# Mutating a nanobody against Hfq

The target was Hfq from Acidobacteriota, a member of a family of bacterial RNA-binding proteins. The site was mostly a surface of β-strands, plus a connecting loop and a little helix.

Target sequence: MNIQDEFLNNARKDKTILAVFFTNGKKIIGKIKNFDRFTILLELANKQEQLVFKHAISSMTPAKYMKQRQHFPLD

Starting nanobody (VHH): QVQLQESGGGLVQAGGSLRLSCAASGSLSGILAMGWYRQAPGKQRELVAAIVSGIGIVYANSVKGRFTISRDNAANTVYLQMNSLKPEDTAVYYCNVYRLLSGSRLDPYWGQGTQVTVSS

The predicted pose of the binder on its target:
Amino acid sequence: MNIQDEFLNNARKDKTILAVFFTNGKKIIGKIKNFDRFTILLELANKQEQLVFKHAISSMTPAKYMKQRQHFPLD
Amino acid sequence: QVQLQESGGGLVQAGGSLRLSCAASGSLSGILAMGWYRQAPGKQRELVAAIVSGIGIVYANSVKGRFTISRDNAANTVYLQMNSLKPEDTAVYYCNVYRLLSGSRLDPYWGQGTQVTVSS
Repeated sequence: MNIQDEFLNNARKDKTILAVFFTNGKKIIGKIKNFDRFTILLELANKQEQLVFKHAISSMTPAKYMKQRQHFPLD
Repeated sequence: QVQLQESGGGLVQAGGSLRLSCAASGSLSGILAMGWYRQAPGKQRELVAAIVSGIGIVYANSVKGRFTISRDNAANTVYLQMNSLKPEDTAVYYCNVYRLLSGSRLDPYWGQGTQVTVSS
């Protein structure tokens, strides 16, 4: 298991709210529901599920390091 | 069950163009993305381009400005127009579809691949 898979697995298990930054400068906030070799499935605050491609992600960070996380549902 | 039929690969001189097609059939509910990956000998499979529900179009940096992905929704067919081809684009190109199943299950499907060879 590589380091990326450990991070993703732990974030999914812990239901960590992540800020996902894309190479095009956009950002999505959500929780990991599933992932595979190429993709991550995120649950957004409105409960919609969004597929994102790992290739398009520049970084991910727990939303607790951001001031906006109070808008994400706690459950 | 999703079946993917790819076409349009071949041999082309550097600077040339090819157009790949991928027709999807079968159980097509819940599609999250359709796109193209490629794999060169000795390398890992990499994303080339995808049309992603909720986001739009994503390209690998190495093909941006040269390749264009498009989709005919009525025919469930995705196309990859490849212009200004370089020898570095030589690879097997795979069509890929992601379906979302109940319980947040990802259901990826892959085509058999079509060879693209760009001679210098």

All structures and changes in binding here were predicted rather than measured. Numbering runs sequentially along each chain, with no antibody scheme applied. Each variant was compared with the parent, meaning the best design up to that point.

## S104E

Within the nanobody, S104E greatly decreased predicted affinity for Hfq. The parent's S104, in CDR3, rested against Hfq's K33 and hydrogen-bonded to E49 and, through backbone, to N34. The variant could not be placed reliably, so its contacts are unknown. A longer, negative side chain beside E49 was a plausible problem.

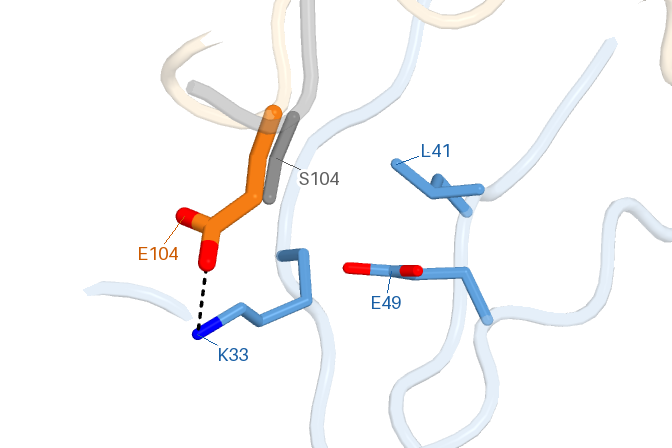
S104E near Hfq's K33, L41 and E49, with the old side chain gray, the new one orange and target residues blue. In every panel, a dashed line is a polar contact in that particular model; a bond that most other predictions lack is treated as absent in the text.

## L106I

With L106I introduced, predicted affinity held steady. This CDR3 leucine lay against Hfq's F35, L41 and L51, and isoleucine kept those contacts while adding N34. The hydrophobic patch apparently accepted either shape. Framework residues Q44 and R45 also gained hydrogen bonds to Hfq's R37, but with no net benefit, the parent stayed.

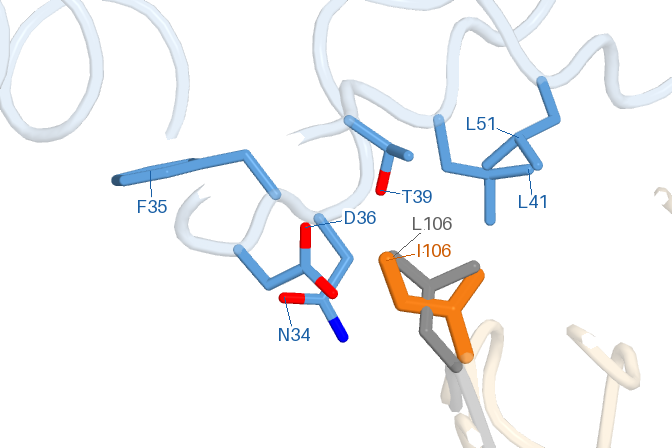
L106I with Hfq's N34, F35, D36, T39, L41 and L51.

## A33D

The short version for A33D: likely much worse binding. A33, in CDR1, touched Hfq's F53, a ring also surrounded by the nanobody's Y37, L47, A50 and V52. No trustworthy pose emerged for the variant. My inference is that aspartate's charge was costly to bury in such nonpolar surroundings.

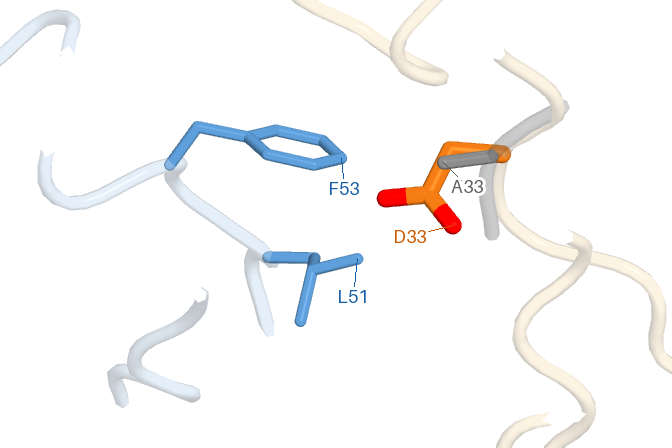
A33D overlaid on the parent's pose, with Hfq's L51 and F53.

## S104D

The model said S104D weakened the interface severely. Aspartate kept the backbone hydrogen bond to Hfq's N34, touched L41 and formed a salt bridge with K33. However, serine's hydrogen bond to E49 gave way to a close pairing of negative charges. That repulsion, or the added bulk, may have outweighed the salt bridge.

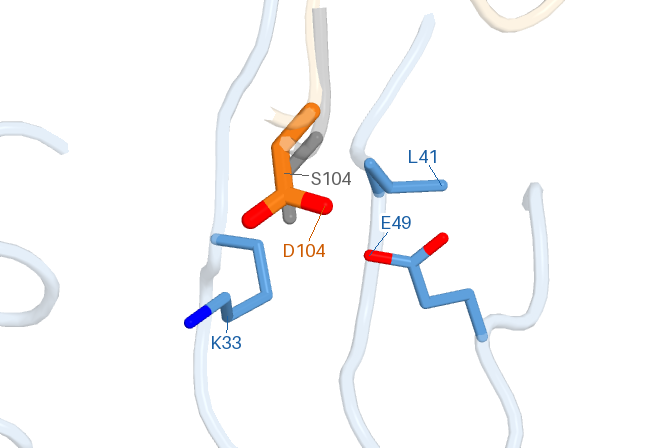
S104D with Hfq's K33, L41 and E49.

## Y98H

Put simply, Y98H was predicted to leave the nanobody sticking about as before. Y98, in CDR3, hydrogen-bonded to Hfq's D36 and leaned on D36, T39 and L51. Histidine retained the hydrogen bond and the T39 and L51 contacts, which probably covered the essentials, although some packing on Hfq's F53 and H55 dropped away elsewhere. Tyrosine stayed.

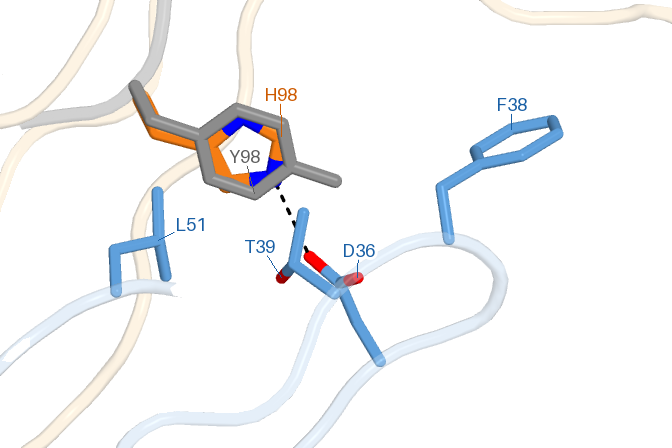
Y98H with Hfq's D36, F38, T39 and L51.

## I55L

Predicted binding improved after I55L. Both side chains at this CDR2 position rested on Hfq's Q50, so the contacts offered no clear explanation. Leucine branches farther from the backbone than isoleucine and may have settled more comfortably against the strand. This variant became the parent.

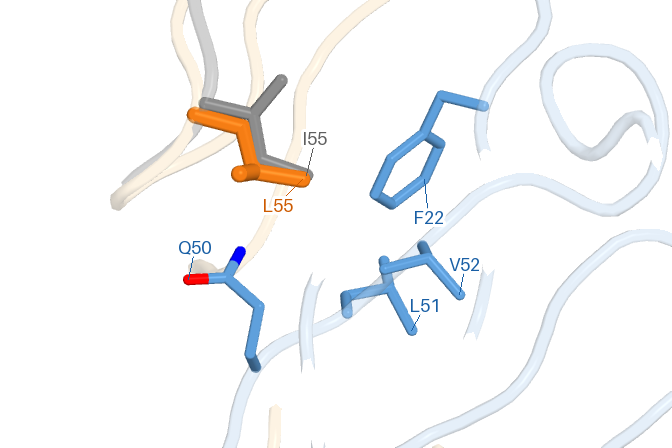
I55L with Hfq's F22, Q50, L51 and V52.

## A33S and R99Q

Together, A33S and R99Q did not appreciably alter predicted affinity. Serine, only a little larger than alanine, still touched Hfq's F53, while CDR3 position 99 had no consistent target contact either way. Elsewhere, the nanobody's L55 gained Hfq's F22 and V52, but its L106 lost F35 and L41. The mutations were not tested separately, and neither was kept.

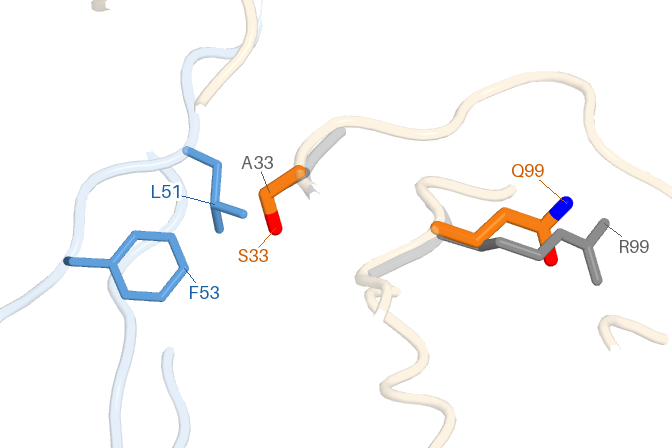
The A33S and R99Q variant, with Hfq's L51 and F53.

## S104R

With S104R introduced, predicted affinity fell sharply. Arginine formed a salt bridge with Hfq's E49, touched L41 and kept the backbone bond to N34, but lost serine's contact with K33. Framework packing on Hfq's F38 and F53 also thinned. Since both charges had now fared badly here, side-chain size looked like the better common explanation.

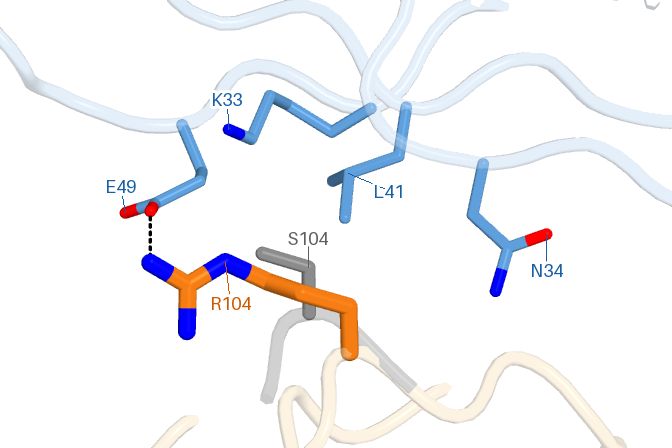
S104R with Hfq's K33, N34, L41 and E49.

## S104H

The short version for S104H: likely worse binding, though by less than with the charged replacements. Histidine preserved serine's interactions with Hfq's K33, N34 and E49, and added packing on E49. Meanwhile, the nanobody's Y37 lost Hfq's F53 and its L47 lost H55. Perhaps accommodating the ring shifted the binder, which would fit a preference for something small here.

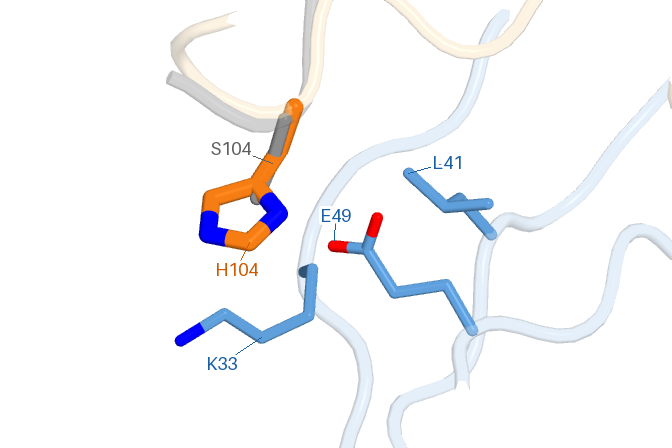
S104H with Hfq's K33, L41 and E49.

## A33F and L100N

The model said A33F plus L100N badly weakened the interface. In the parent, A33 touched Hfq's F53, and CDR3's L100 lay against L41 and E49. The variant's pose was too uncertain to interpret. Phenylalanine could have crowded F53, and asparagine could have removed useful hydrophobic cover from L41, but neither mutation can be blamed alone.

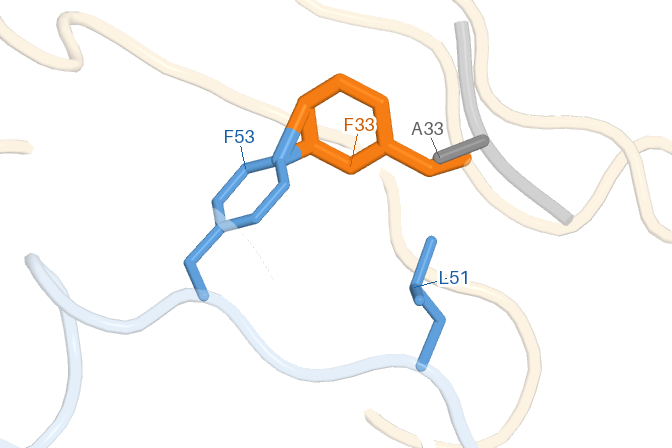
A33F, from the variant also carrying L100N, with Hfq's L51 and F53.

## Y98R

Put simply, Y98R was expected to make the nanobody stick about as tightly as the parent. Arginine replaced tyrosine's hydrogen bond to Hfq's D36 with a salt bridge and still lay against T39 and L51. Like histidine, it seemed to do the same job by offering a polar partner for D36 with some packing alongside. It was not carried forward.

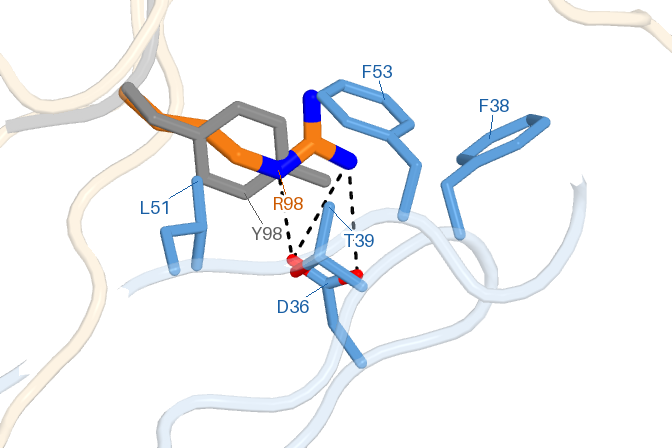
Y98R with Hfq's D36, F38, T39, L51 and F53.

## L32F

Predicted binding deteriorated after L32F. Leucine at this CDR1 position sat against Hfq's L51, whereas phenylalanine lost that contact and only grazed E49. The rigid ring probably could not occupy leucine's spot, so a larger hydrophobic residue ended up making less useful contact.

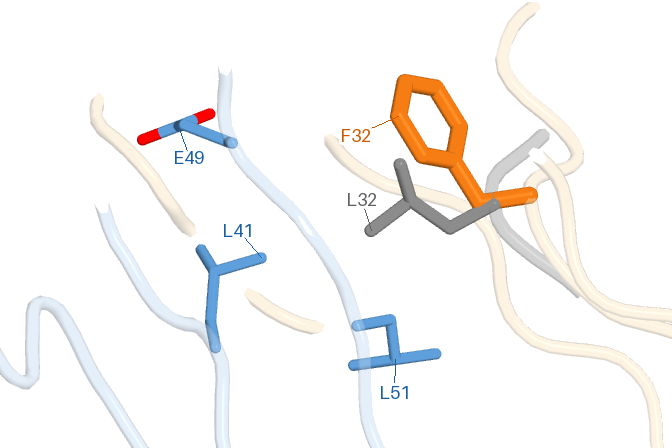
L32F with Hfq's L41, E49 and L51.

## G54S and R105L

Within the nanobody, G54S with R105L greatly decreased predicted affinity. Before and after, CDR2 position 54 only brushed Hfq's Q50, and CDR3 position 105 only brushed N34. The losses were next door: the nanobody's S53 gave up its backbone hydrogen bond to Q50, and L55 no longer rested there. Glycine permits backbone angles that serine disfavors, so CDR2 may have been distorted, but R105L could also have contributed.

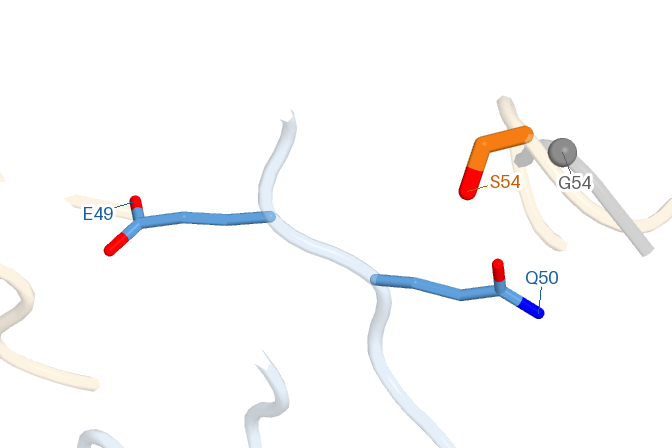
G54S, from the variant also carrying R105L, with Hfq's E49 and Q50.

## L106R

With L106R introduced, predicted affinity fell steeply. Arginine made hydrogen bonds to Hfq's N34 and T39 and a salt bridge with D36, and still touched F35. It gave up leucine's contacts with L41 and L51, however. Since isoleucine had kept those and been tolerated, covering this hydrophobic patch seemed to matter more than adding polar bonds.

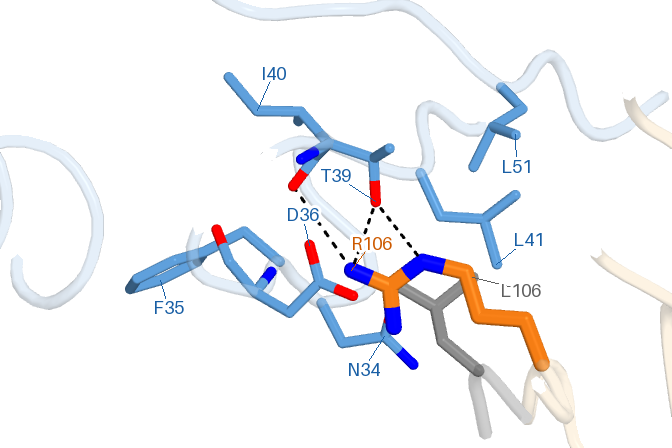
L106R with Hfq's N34, F35, D36, T39, I40, L41 and L51.

## S53T

The short version for S53T: likely better binding. Threonine kept this CDR2 residue's backbone hydrogen bond to Hfq's Q50 and added no contact of its own. The nanobody's Q44 and R45 gained bonds to Hfq's R37, while some framework packing on F38, F53 and H55 disappeared. Similar shifts had accompanied worse variants, so they did not explain the gain. Threonine's branching may have steadied the loop. S53T joined I55L in the parent.

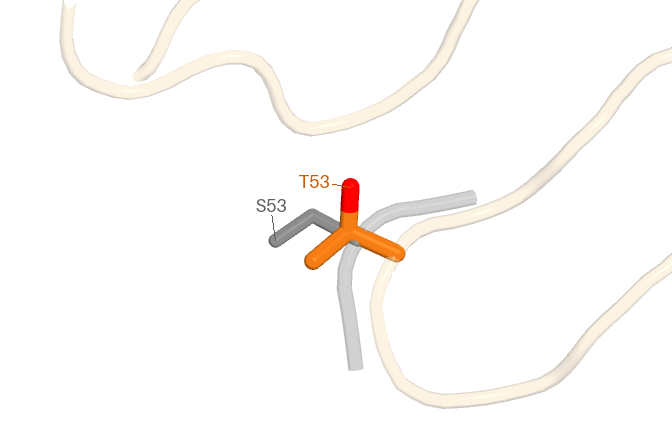
S53T, with no target residue close enough to be drawn.

## G30N and L101G

The model said G30N with L101G strengthened the interface. Neither position, in CDR1 and CDR3 respectively, touched Hfq consistently before or after. The one new contact was between the nanobody's L32 and Hfq's L41. An indirect effect through loop shape seemed plausible, though the credit could not be assigned to either mutation. Both went into the parent.

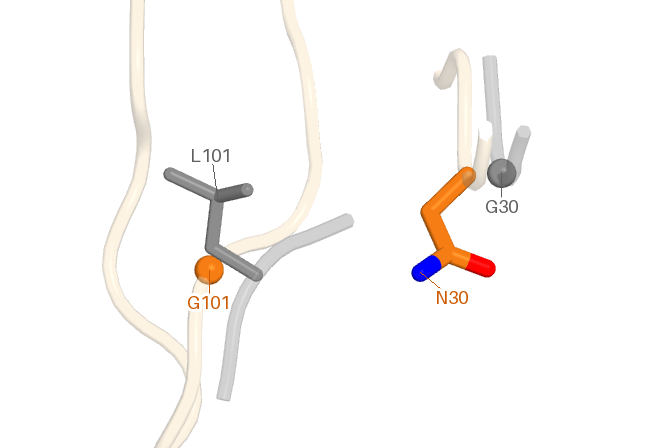
G30N and L101G, with no target residue close enough to be drawn.

## Y98V

Put simply, Y98V was predicted to make the nanobody stick less tightly. Valine made no lasting target contact, losing tyrosine's hydrogen bond to Hfq's D36 and its packing on D36, T39 and L51. The nanobody's A33 also lost Hfq's F53. Unlike histidine and arginine, valine was probably too short to reach, and it had no polar group to offer D36.

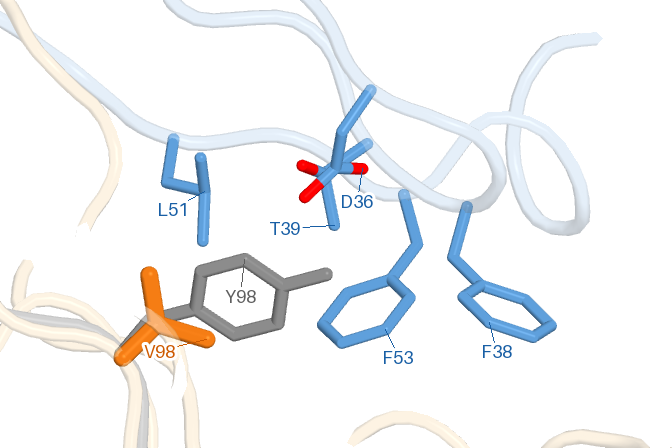
Y98V with Hfq's D36, F38, T39, L51 and F53.

## L55E

Predicted binding deteriorated after L55E. In this parent, L55 lay against Hfq's I28 and V52 as well as Q50. Glutamate kept Q50 and formed a salt bridge with K26, but lost both hydrophobic partners. The charge pair apparently could not repay that loss, and leucine stayed.

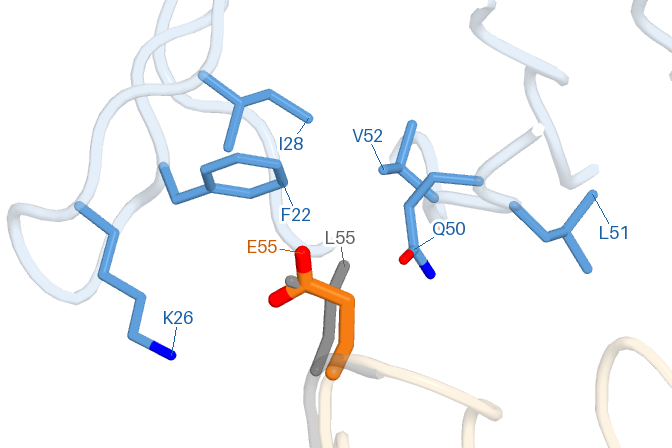
L55E with Hfq's F22, K26, I28, Q50, L51 and V52.

## The resulting design and what Hfq wants

The best design carried G30N, S53T, I55L and L101G. It was predicted to bind far better than the starting nanobody, with a confidently modelled interface.

Final sequence: QVQLQESGGGLVQAGGSLRLSCAASGSLSNILAMGWYRQAPGKQRELVAAIVTGLGIVYANSVKGRFTISRDNAANTVYLQMNSLKPEDTAVYYCNVYRLGSGSRLDPYWGQGTQVTVSS

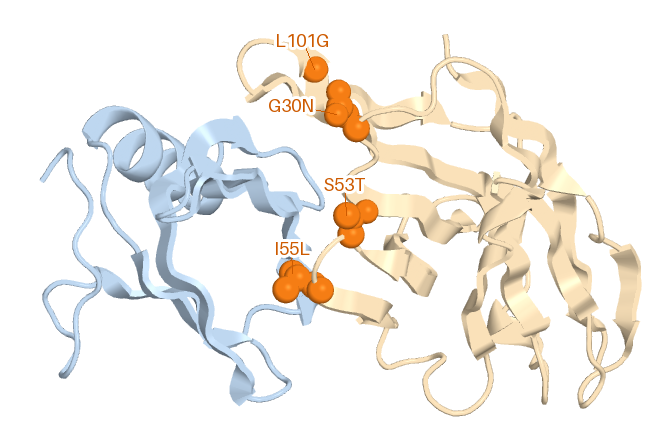
The final complex, with Hfq pale blue, the nanobody pale orange and side chains that differ from the start as orange spheres.

The predictions favored hydrophobic cover over Hfq's strands. The nanobody's L32, L100 and L106 gathered around Hfq's L41, with L32 also on L51 and L106 on F35. Position 106 accepted leucine or isoleucine, while position 32 preferred leucine to phenylalanine. Hfq's F53 was enclosed by the binder's A33, L47, A50 and V52, and a small, uncharged residue looked safest at 33. The framework's Y37, Q44 and R45 met the target's F38 and R37, though these positions were never varied.

Among polar contacts, the predictions favored serine at binder position 104, between Hfq's K33 and E49, over every larger replacement tried. Position 98 needed enough reach to touch Hfq's T39 and L51 while bonding to D36, which tyrosine, histidine and arginine all provided. In CDR2, the favored arrangement had T53 holding a backbone bond to Hfq's Q50 and L55 covering Hfq's I28 and V52, with G54 prudently left alone.

The clearest things to avoid were bulk or charge at 104, aspartate at 33, and trading hydrophobic contact for a salt bridge at 55 or 106. No new salt bridge improved predicted binding here. The computed gains came from conservative CDR2 swaps and a pair of loop mutations outside direct contact.